Scientist: The target is a DUF2288 family protein from Methylococcales.

Target sequence: MSTPQQNNPIELEKINQETAKIKWSELQRFFAAGQAIFIASNLDLICTAQHMAADNNVFLEEAIANNTIHPVTDEQAKEWLANDISTWTVVVKPWLLVQPITPKPD

Starting minibinder sequence: ESLLEEAMSDPEFQKLFPSLFFYLLFAPTEKNIDRAVEQIATFFGDDVSDDFKEEFRRDLIEAIRKANSKEEAAELLMEVFKKAFIEKKKAQ

Co-folded model of the target and the binder:
């Protein structure tokens, strides 16, 4: 009946439930503080957050080297604000992971 | 009142430092370390000597190499930055 403290599979499920959809215009304080981290759309946001929380350096080093993870740039921030872009977000203290939601082309 | 703490009240440095620290923690490649040295040198201004940059670079590399965990790396890197600010003040 009694189980030990929660294990890693349950942690993944909880992170998924805490993902939030937020307009970039509402995240400017995180960007101004250098805490907003861009996650490319081809990456799984939840898995990325898990790798950062688990100190998985191999995945992160490759993604950073491939330019699919990096602090949000001034150019991106301007573009996202101008286009009123929404993002999927996950907190991995002290950083906020942000994945832009791009509208599908018509 | 620490010199690093004063720098954190500068909006330019406040934005620069967490982004720079992100790279040193998660992707401390030679390229990213060199970038960190150049970014700090630019923030410090035109008076930064080559000797200062080389010592700072060496200290960053040693902190990363010495650390046995991400938490320890963050602590050692913070000490390197504190030292760099003290050394910059002395050079004035």
């Amino acid at each position: 009946m009694s189980t030990p403290q929660q294990n890693n599979p349950i942690e993944l499920e909880k992170i998924n439930q805490e993902t939030a959809k937020i307009k970039w215009s509402e995240l400017q304080r995180f960007f101004a503080a250098g805490q907003a981290i861009f996650i490319a759309s081809n990456l799984d946001l939840i898995c990325t957050a898990q790798h950062m929380a688990a100190d998985n350096n191999v995945f992160l080093e490759e993604a950073i080297a491939n330019n699919t993870i990096h602090p949000v740039t001034d150019e991106q921030a301007k573009e996202w604000l101008a286009n009123d872009i929404s993002t999927w977000t996950v907190v991995v203290k002290p950083w906020l992971l942000v994945q832009p939601i791009t509208p599908k082309p018509d | 009142e620490s010199l690093l703490e004063e720098a954190m009240s500068d909006p330019e440095f406040q934005k620069l430092f967490p982004s720079l620290f992100f790279y040193l923690l998660f992707a401390p490649t030679e390229k990213n370390i060199d970038r960190a040295v150049e970014q700090i040198a630019t923030f410090f201004g035109d008076d930064v000597s080559d000797d200062f940059k080389e010592e700072f670079r060496r200290d960053l590399i040693e902190a990363i190499r010495k650390a046995n965990s991400k938490e320890e790396a963050a602590e050692l890197l913070m000490e390197v930055f504190k030292k760099a600010f003290i050394e910059k003040k002395k050079a004035q």

Colleague: Every structure and outcome here is computed, not measured.

Scientist: What happens to binding in the binder's L25I mutant?

Colleague: It is predicted to stay put, so the starting design remains the template for further changes. L25, in the binder's second helix, rests against the target's W95. Isoleucine gives up that contact and only grazes the target's N57, which suggests that this bit of packing contributes little in the starting design.

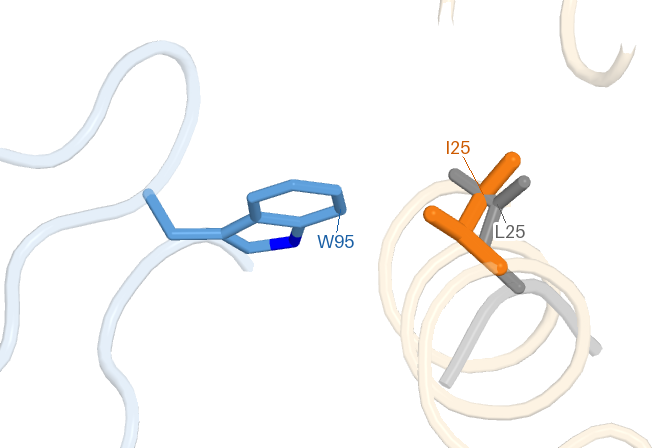
L25I beside target W95, with the old side chain in gray, the new one in orange and the target in blue. Only one of the repeated predictions is pictured each time, with dashes for its possible hydrogen bonds; a bond that most other predictions lack is treated as absent in the text.

Scientist: Is F22L worth synthesizing for tighter binding?

Colleague: No, it is predicted to bind worse, and F22 stays. From helix 2, its ring sits among the target's I37, I64, I69, P71 and W95. The leucine mutant cannot be placed reliably on the target, so its contacts are unknown. A smaller side chain plausibly leaves this hydrophobic pocket underfilled.

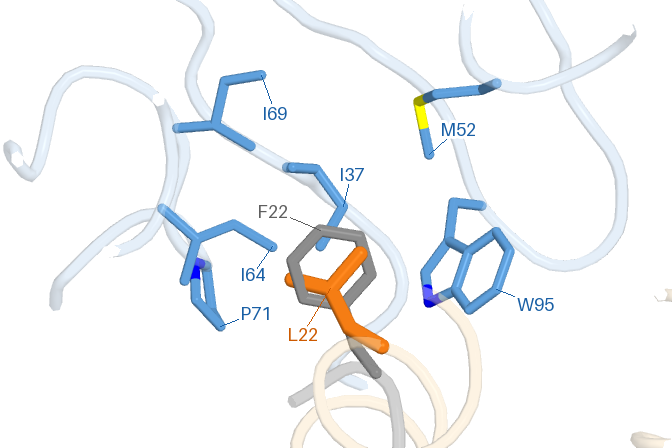
F22L with target I37, M52, I64, I69, P71 and W95.

Scientist: After K15N, does the binder attach better than before?

Colleague: No, it is expected to attach less well, so the template keeps K15. This helix 2 lysine lies against the target's F31 and forms a salt bridge with its D74. The mutant has no dependable bound model, but asparagine is short and neutral, so losing the charge pair is a likely cost.

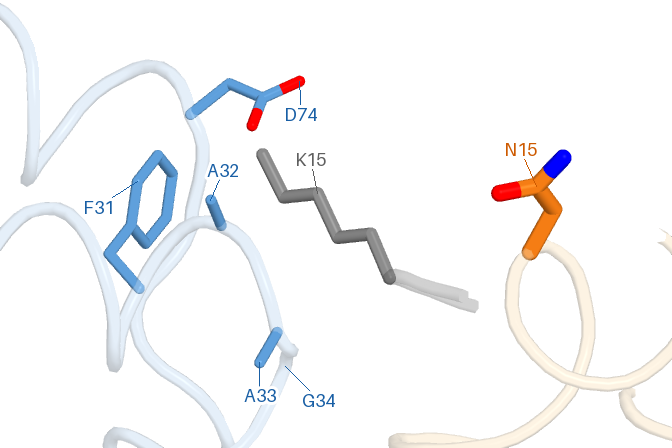
K15N laid onto the earlier design's pose, with target F31, A32, A33, G34 and D74.

Scientist: For K88Y, which way does binding move?

Colleague: Neither way, by prediction, and the change is dropped. Position 88 is in the binder's helix 5, where neither lysine nor tyrosine makes lasting contact with the target.

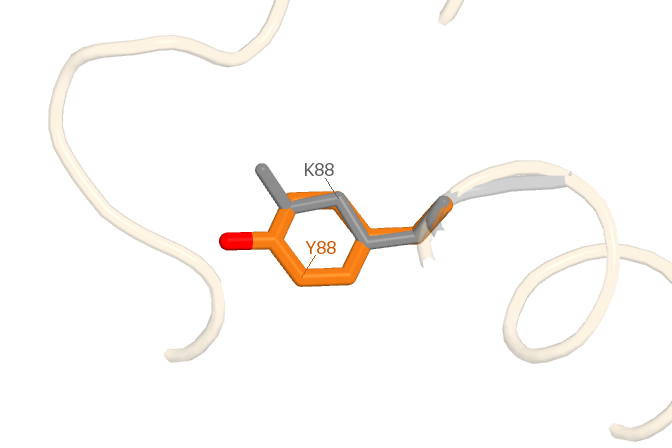
K88Y with the old binder laid onto the new pose and no target residue near enough to draw.

Scientist: What about P18N for the binder? Worth it?

Colleague: Probably, yes. A gain in binding is predicted, and this mutant becomes the template. In helix 2, proline touches only the target's G34. Asparagine keeps that contact, reaches Q35 and forms a hydrogen bond to the target's backbone at A33. Binder K15 also picks up target A33, and binder F21 meets target W95. An amide can donate a hydrogen bond where proline cannot, which may explain part of the gain.

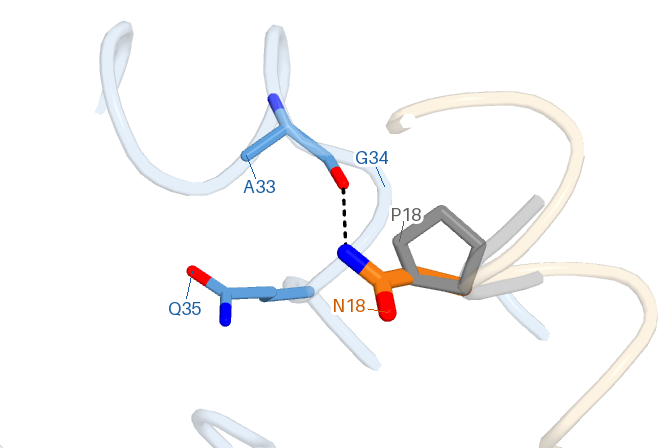
P18N with target A33, G34 and Q35.

Scientist: Will F52L let the binder engage the target more strongly?

Colleague: Yes, stronger binding is predicted, and L52 joins the template. Neither residue at this helix 4 position has a persistent target contact. Elsewhere, binder Q14 gains packing against target A33, while binder S19 loses its packing against target P71. The contacts don't really explain the result, though the helices may settle differently.

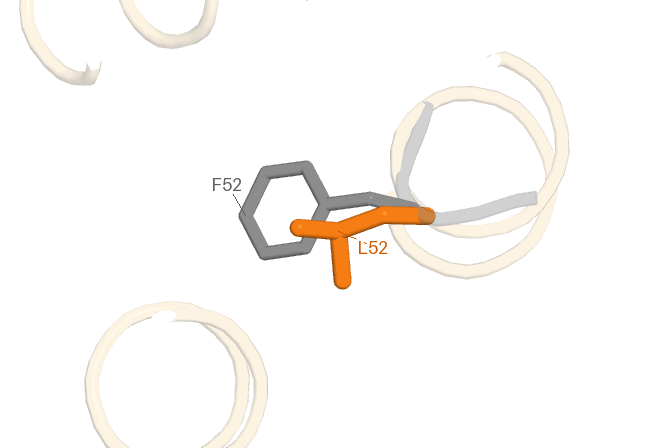
F52L with the old binder laid onto the new pose and no target residue near enough to draw.

Scientist: What happens to binding with S19Q?

Colleague: It is predicted to go up, so Q19 is carried forward. In the template, this helix 2 serine only brushes the target's G34 and P71, whereas glutamine packs against both. The longer side chain seems to span a gap that serine leaves open.

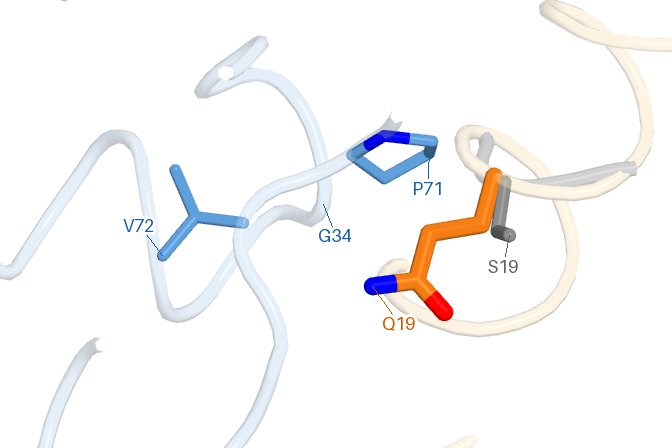
S19Q with target G34, P71 and V72.

Scientist: Would N18L be worth making for tighter binding?

Colleague: Probably not; predicted binding is about the same, and the template is unchanged. Leucine keeps target G34 but loses asparagine's hydrogen bond to A33 and its contact with Q35. In exchange, its backbone hydrogen-bonds to target W95. Binder F22 gains target M52, binder L25 gains target W95, and binder K70 bonds to the target's H51 backbone, while binder Q19 slips off G34. The gains and losses appear to cancel.

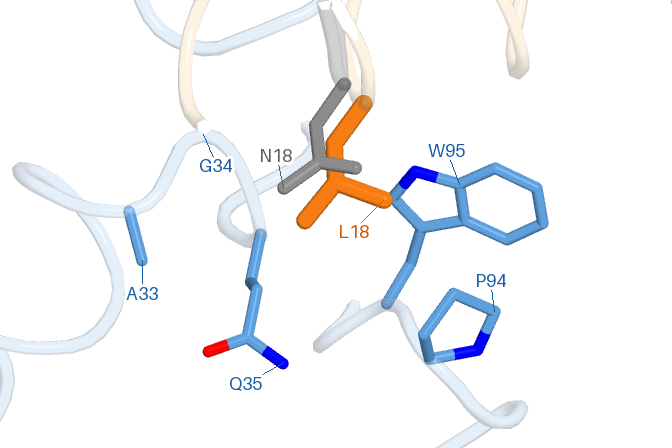
N18L with target A33, G34, Q35, P94 and W95.

Scientist: Does the binder attach better after N18W?

Colleague: Yes, it is predicted to attach better, and W18 enters the template. Tryptophan also gives up the bond to target A33, but it keeps G34 and Q35, extends over P94 and W95, and makes the backbone hydrogen bond to W95. Binder F22, L25 and K70 gain the same contacts as with leucine, and K70 leaves target D55. Since leucine shares those gains without benefit, the broad indole's extra packing is the likelier explanation.

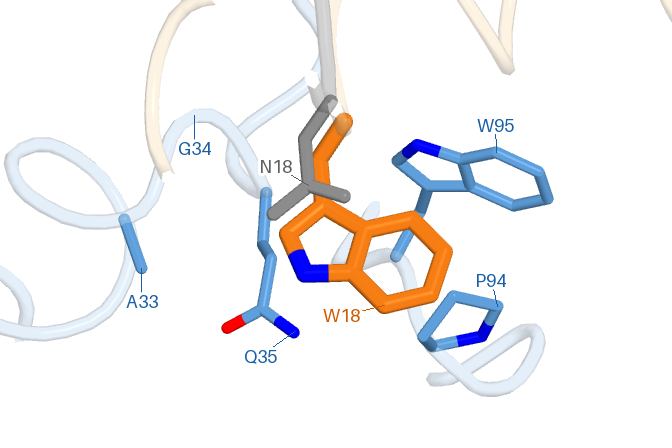
N18W with target A33, G34, Q35, P94 and W95.

Scientist: In which direction does F26L take binding?

Colleague: Steeply downward in the prediction, so F26 stays. This helix 2 ring lies against the target's M52, L60 and W95, and leucine no longer reaches M52. The backbone hydrogen bonds from binder W18 to target W95 and from binder L25 to target N57 disappear, as does binder Q14's contact with A33, although binder K70 regains D55. The ring's bulk may help seat the whole helix.

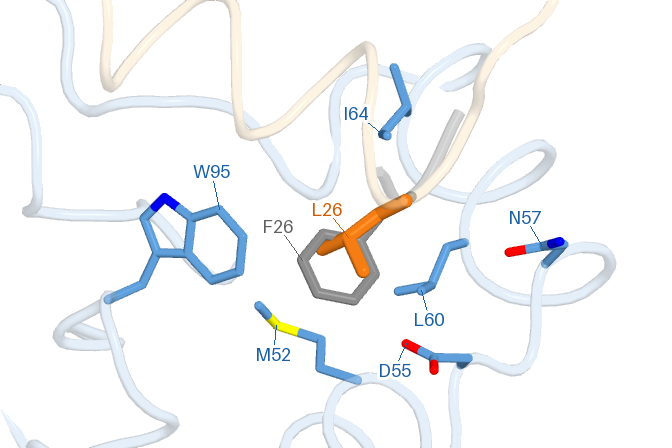
F26L with target M52, D55, N57, L60, I64 and W95.

Scientist: And E71M, is that worth it?

Colleague: Not for binding; no real difference is expected, and E71 stays. From helix 5, glutamate skims the target's E11 and L12, while methionine packs along I10, E11, L12 and E13. Binder K70 trades its bond to the target's H51 backbone for one from its own backbone to target D55. The added contact may count for little because this stretch near the target's N-terminus could be flexible.

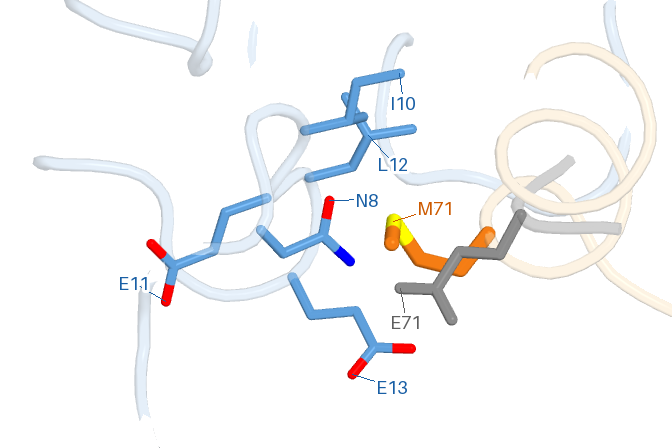
E71M with target N8, I10, E11, L12 and E13.

Scientist: Will F22Y make the binder engage more strongly?

Colleague: No, far less strongly as modelled, and the template keeps phenylalanine. Tyrosine still meets the target's I37, I64, P71 and W95, but loses M52 and I69. Binder L25 loses its backbone bond to target N57, and binder A27 comes off target E61. The only addition is a hydroxyl, so the pocket probably lacks the room or a polar partner for it.

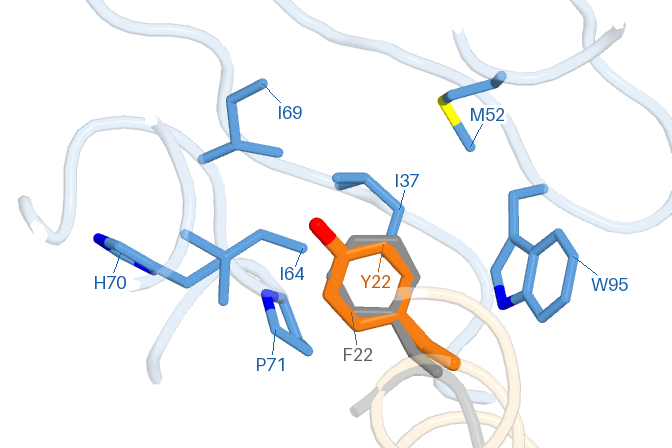
F22Y with target I37, M52, I64, I69, H70, P71 and W95.

Scientist: What does F21V do to binding?

Colleague: It is predicted to fall sharply, so F21 remains. Both residues touch the target's W95 from helix 2. With valine, however, hydrogen bonds vanish elsewhere: binder W18 to target W95, binder L25 to target N57, and binder K70 to the target's H51 backbone. Valine is small, branched near the backbone and less suited to a helix, so it may fail to hold its neighbours in position.

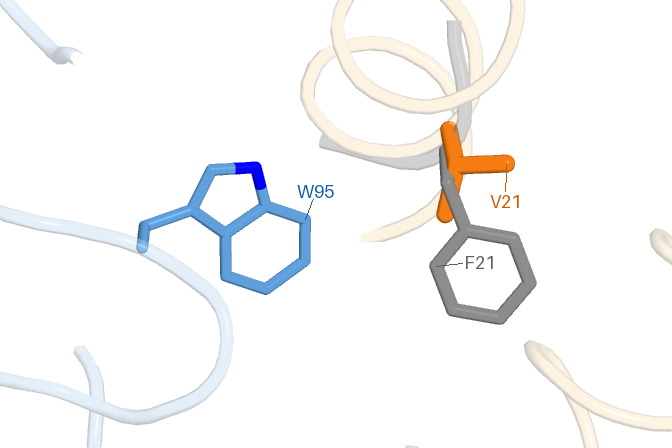
F21V beside target W95.

Scientist: Is E71D worth synthesizing to tighten binding?

Colleague: Probably not; computed binding looks unchanged, and the template stays as it is. Glutamate's glancing contacts with target E11 and L12 give way to aspartate lying against target E13, which brings like charges together. With methionine also making no difference, binder position 71 seems to matter little.

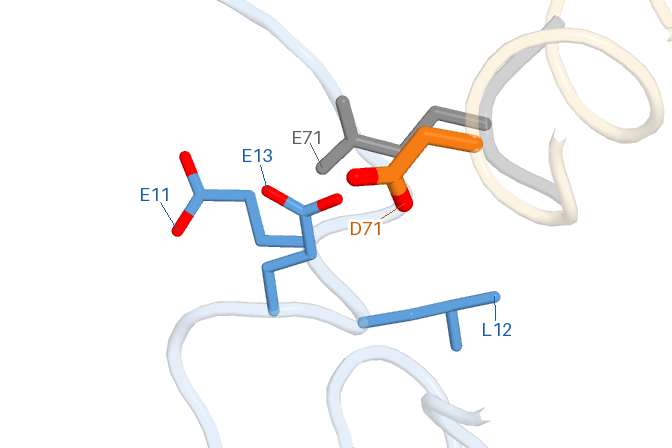
E71D with target E11, L12 and E13.

Scientist: With F21Q, does the binder attach any better?

Colleague: No, it is predicted to attach less well, and the change is not kept. Glutamine still contacts target W95, but the backbone bonds of binder W18 and L25 are lost again. Binder Q14 leaves target A33, while binder K70 gains target D55. The drop is milder than with valine, perhaps because glutamine is longer and more at home in a helix. Neither seems to replace an aromatic ring against W95.

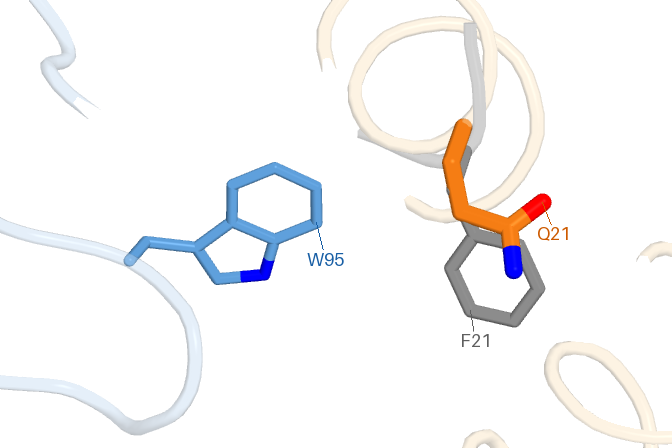
F21Q beside target W95.

Scientist: Which way does binding go for L25Y?

Colleague: Downward by a large predicted margin, so L25 is retained. Tyrosine keeps the backbone bond to target N57 but leaves W95 to touch and hydrogen-bond with D55. Binder T29 gains target E61. Binder K70 gains a salt bridge with D55 and a contact with W95, but loses its bonds to the target's backbone at H51 and A54, and binder Q14 loses A33. Isoleucine gives up W95 harmlessly in the starting design, so the trouble here may be the bulky ring disturbing K70.

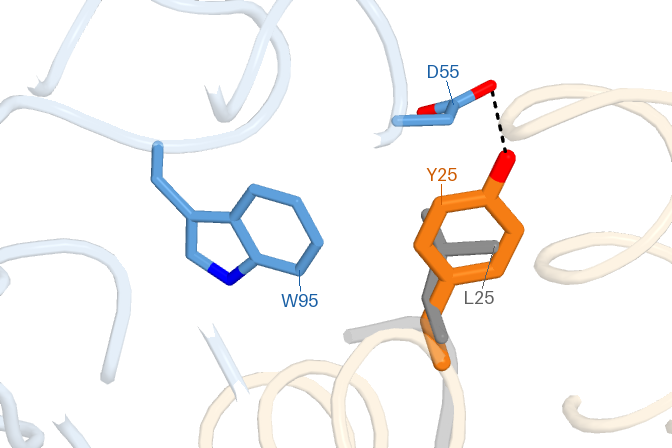
L25Y with target D55 and W95.

Scientist: How about K70I? Worth it?

Colleague: Probably not; binding is predicted to fall a long way, and K70 stays. From helix 5, lysine hydrogen-bonds to the target's backbone at H51, M52, A54 and N56, bonds to N57 and rests on A54. Its positive amino group probably suits the carbonyl oxygens exposed where a target helix ends. Isoleucine's side chain cannot make such bonds and merely grazes target K93 and P94. Binder Q14's contact with A33 and binder W18's bond to W95 also go.

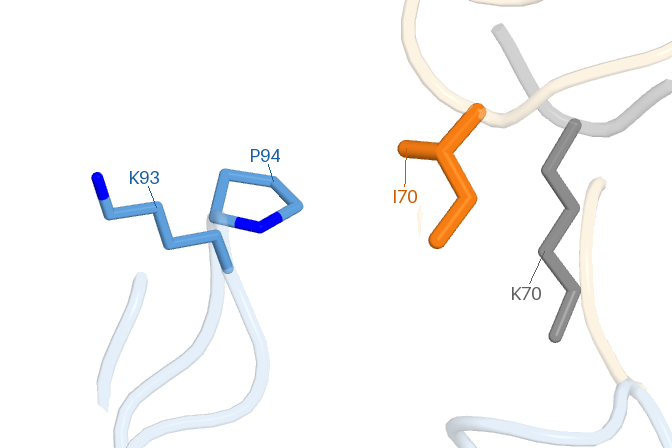
K70I with the old binder laid onto the new pose, showing target K93 and P94.

Scientist: Will F22K let the binder hold the target more strongly?

Colleague: No, much weaker binding is predicted, and F22 is kept. Phenylalanine nestles among the target's I37, M52, I64, I69, P71 and W95, whereas the lysine mutant yields no trustworthy bound arrangement. Burying a charge there is probably costly. Together with leucine and tyrosine, this points to a pocket selective for both shape and nonpolar character.

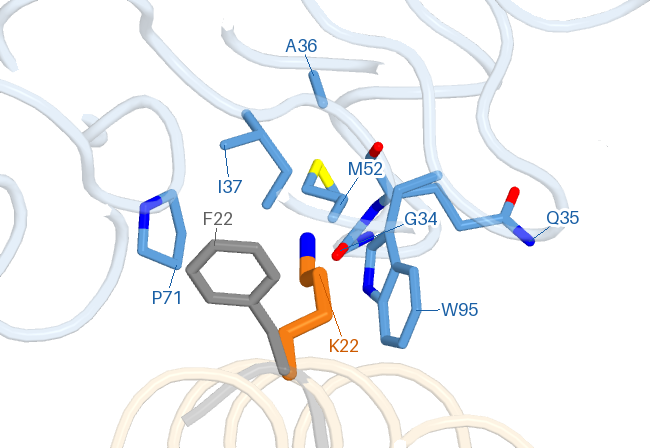
F22K laid onto the earlier design's pose, with target G34, Q35, A36, I37, M52, P71 and W95.

Scientist: Which design comes out best overall?

Colleague: The one carrying P18W/S19Q/F52L, with position 18 reached by way of asparagine. It is predicted to bind far better than the starting design, and its interface is modelled with confidence.

Final sequence: ESLLEEAMSDPEFQKLFWQLFFYLLFAPTEKNIDRAVEQIATFFGDDVSDDLKEEFRRDLIEAIRKANSKEEAAELLMEVFKKAFIEKKKAQ

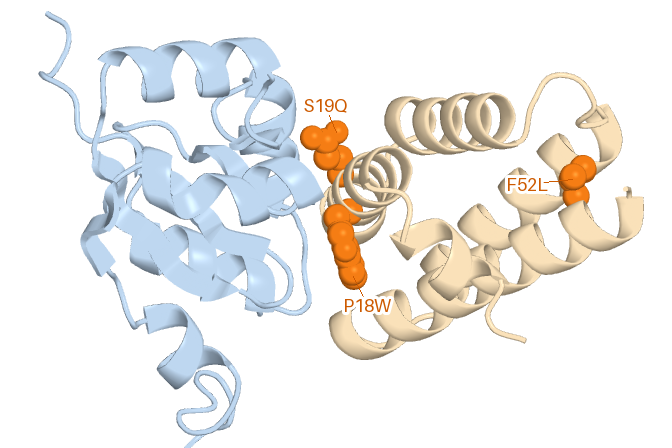
The whole final complex, with the target in pale blue, the binder in pale orange and the side chains that differ from the start as orange spheres.

Scientist: So what does this target want from a binder?

Colleague: The predictions favor a helix that gathers aromatic side chains around the target's W95. On the binder, that means phenylalanine at 22 for the hydrophobic pocket, at 26 to reach target M52 and L60, and at 21 against W95, plus tryptophan at 18 spanning the target's G34 and P94 loops. Binder Y23 and A27 add packing near target I64, though no mutant tests them.

Around that core, they favor lysine at binder position 70 to bond with the target's backbone, lysine at 15 to pair with target D74, and glutamine at 19 to reach target G34 and P71. Leucine at binder position 52 is favored too, apparently indirectly.

They disfavor smaller residues at binder positions 21, 22 and 26, a hydroxyl or positive charge at 22, tyrosine at 25, and the neutral replacements tried for K15 and K70. The changes at 71 and 88 bring no predicted benefit, so extra contact at the rim appears to matter less than keeping the aromatic core and its neighbouring hydrogen bonds intact.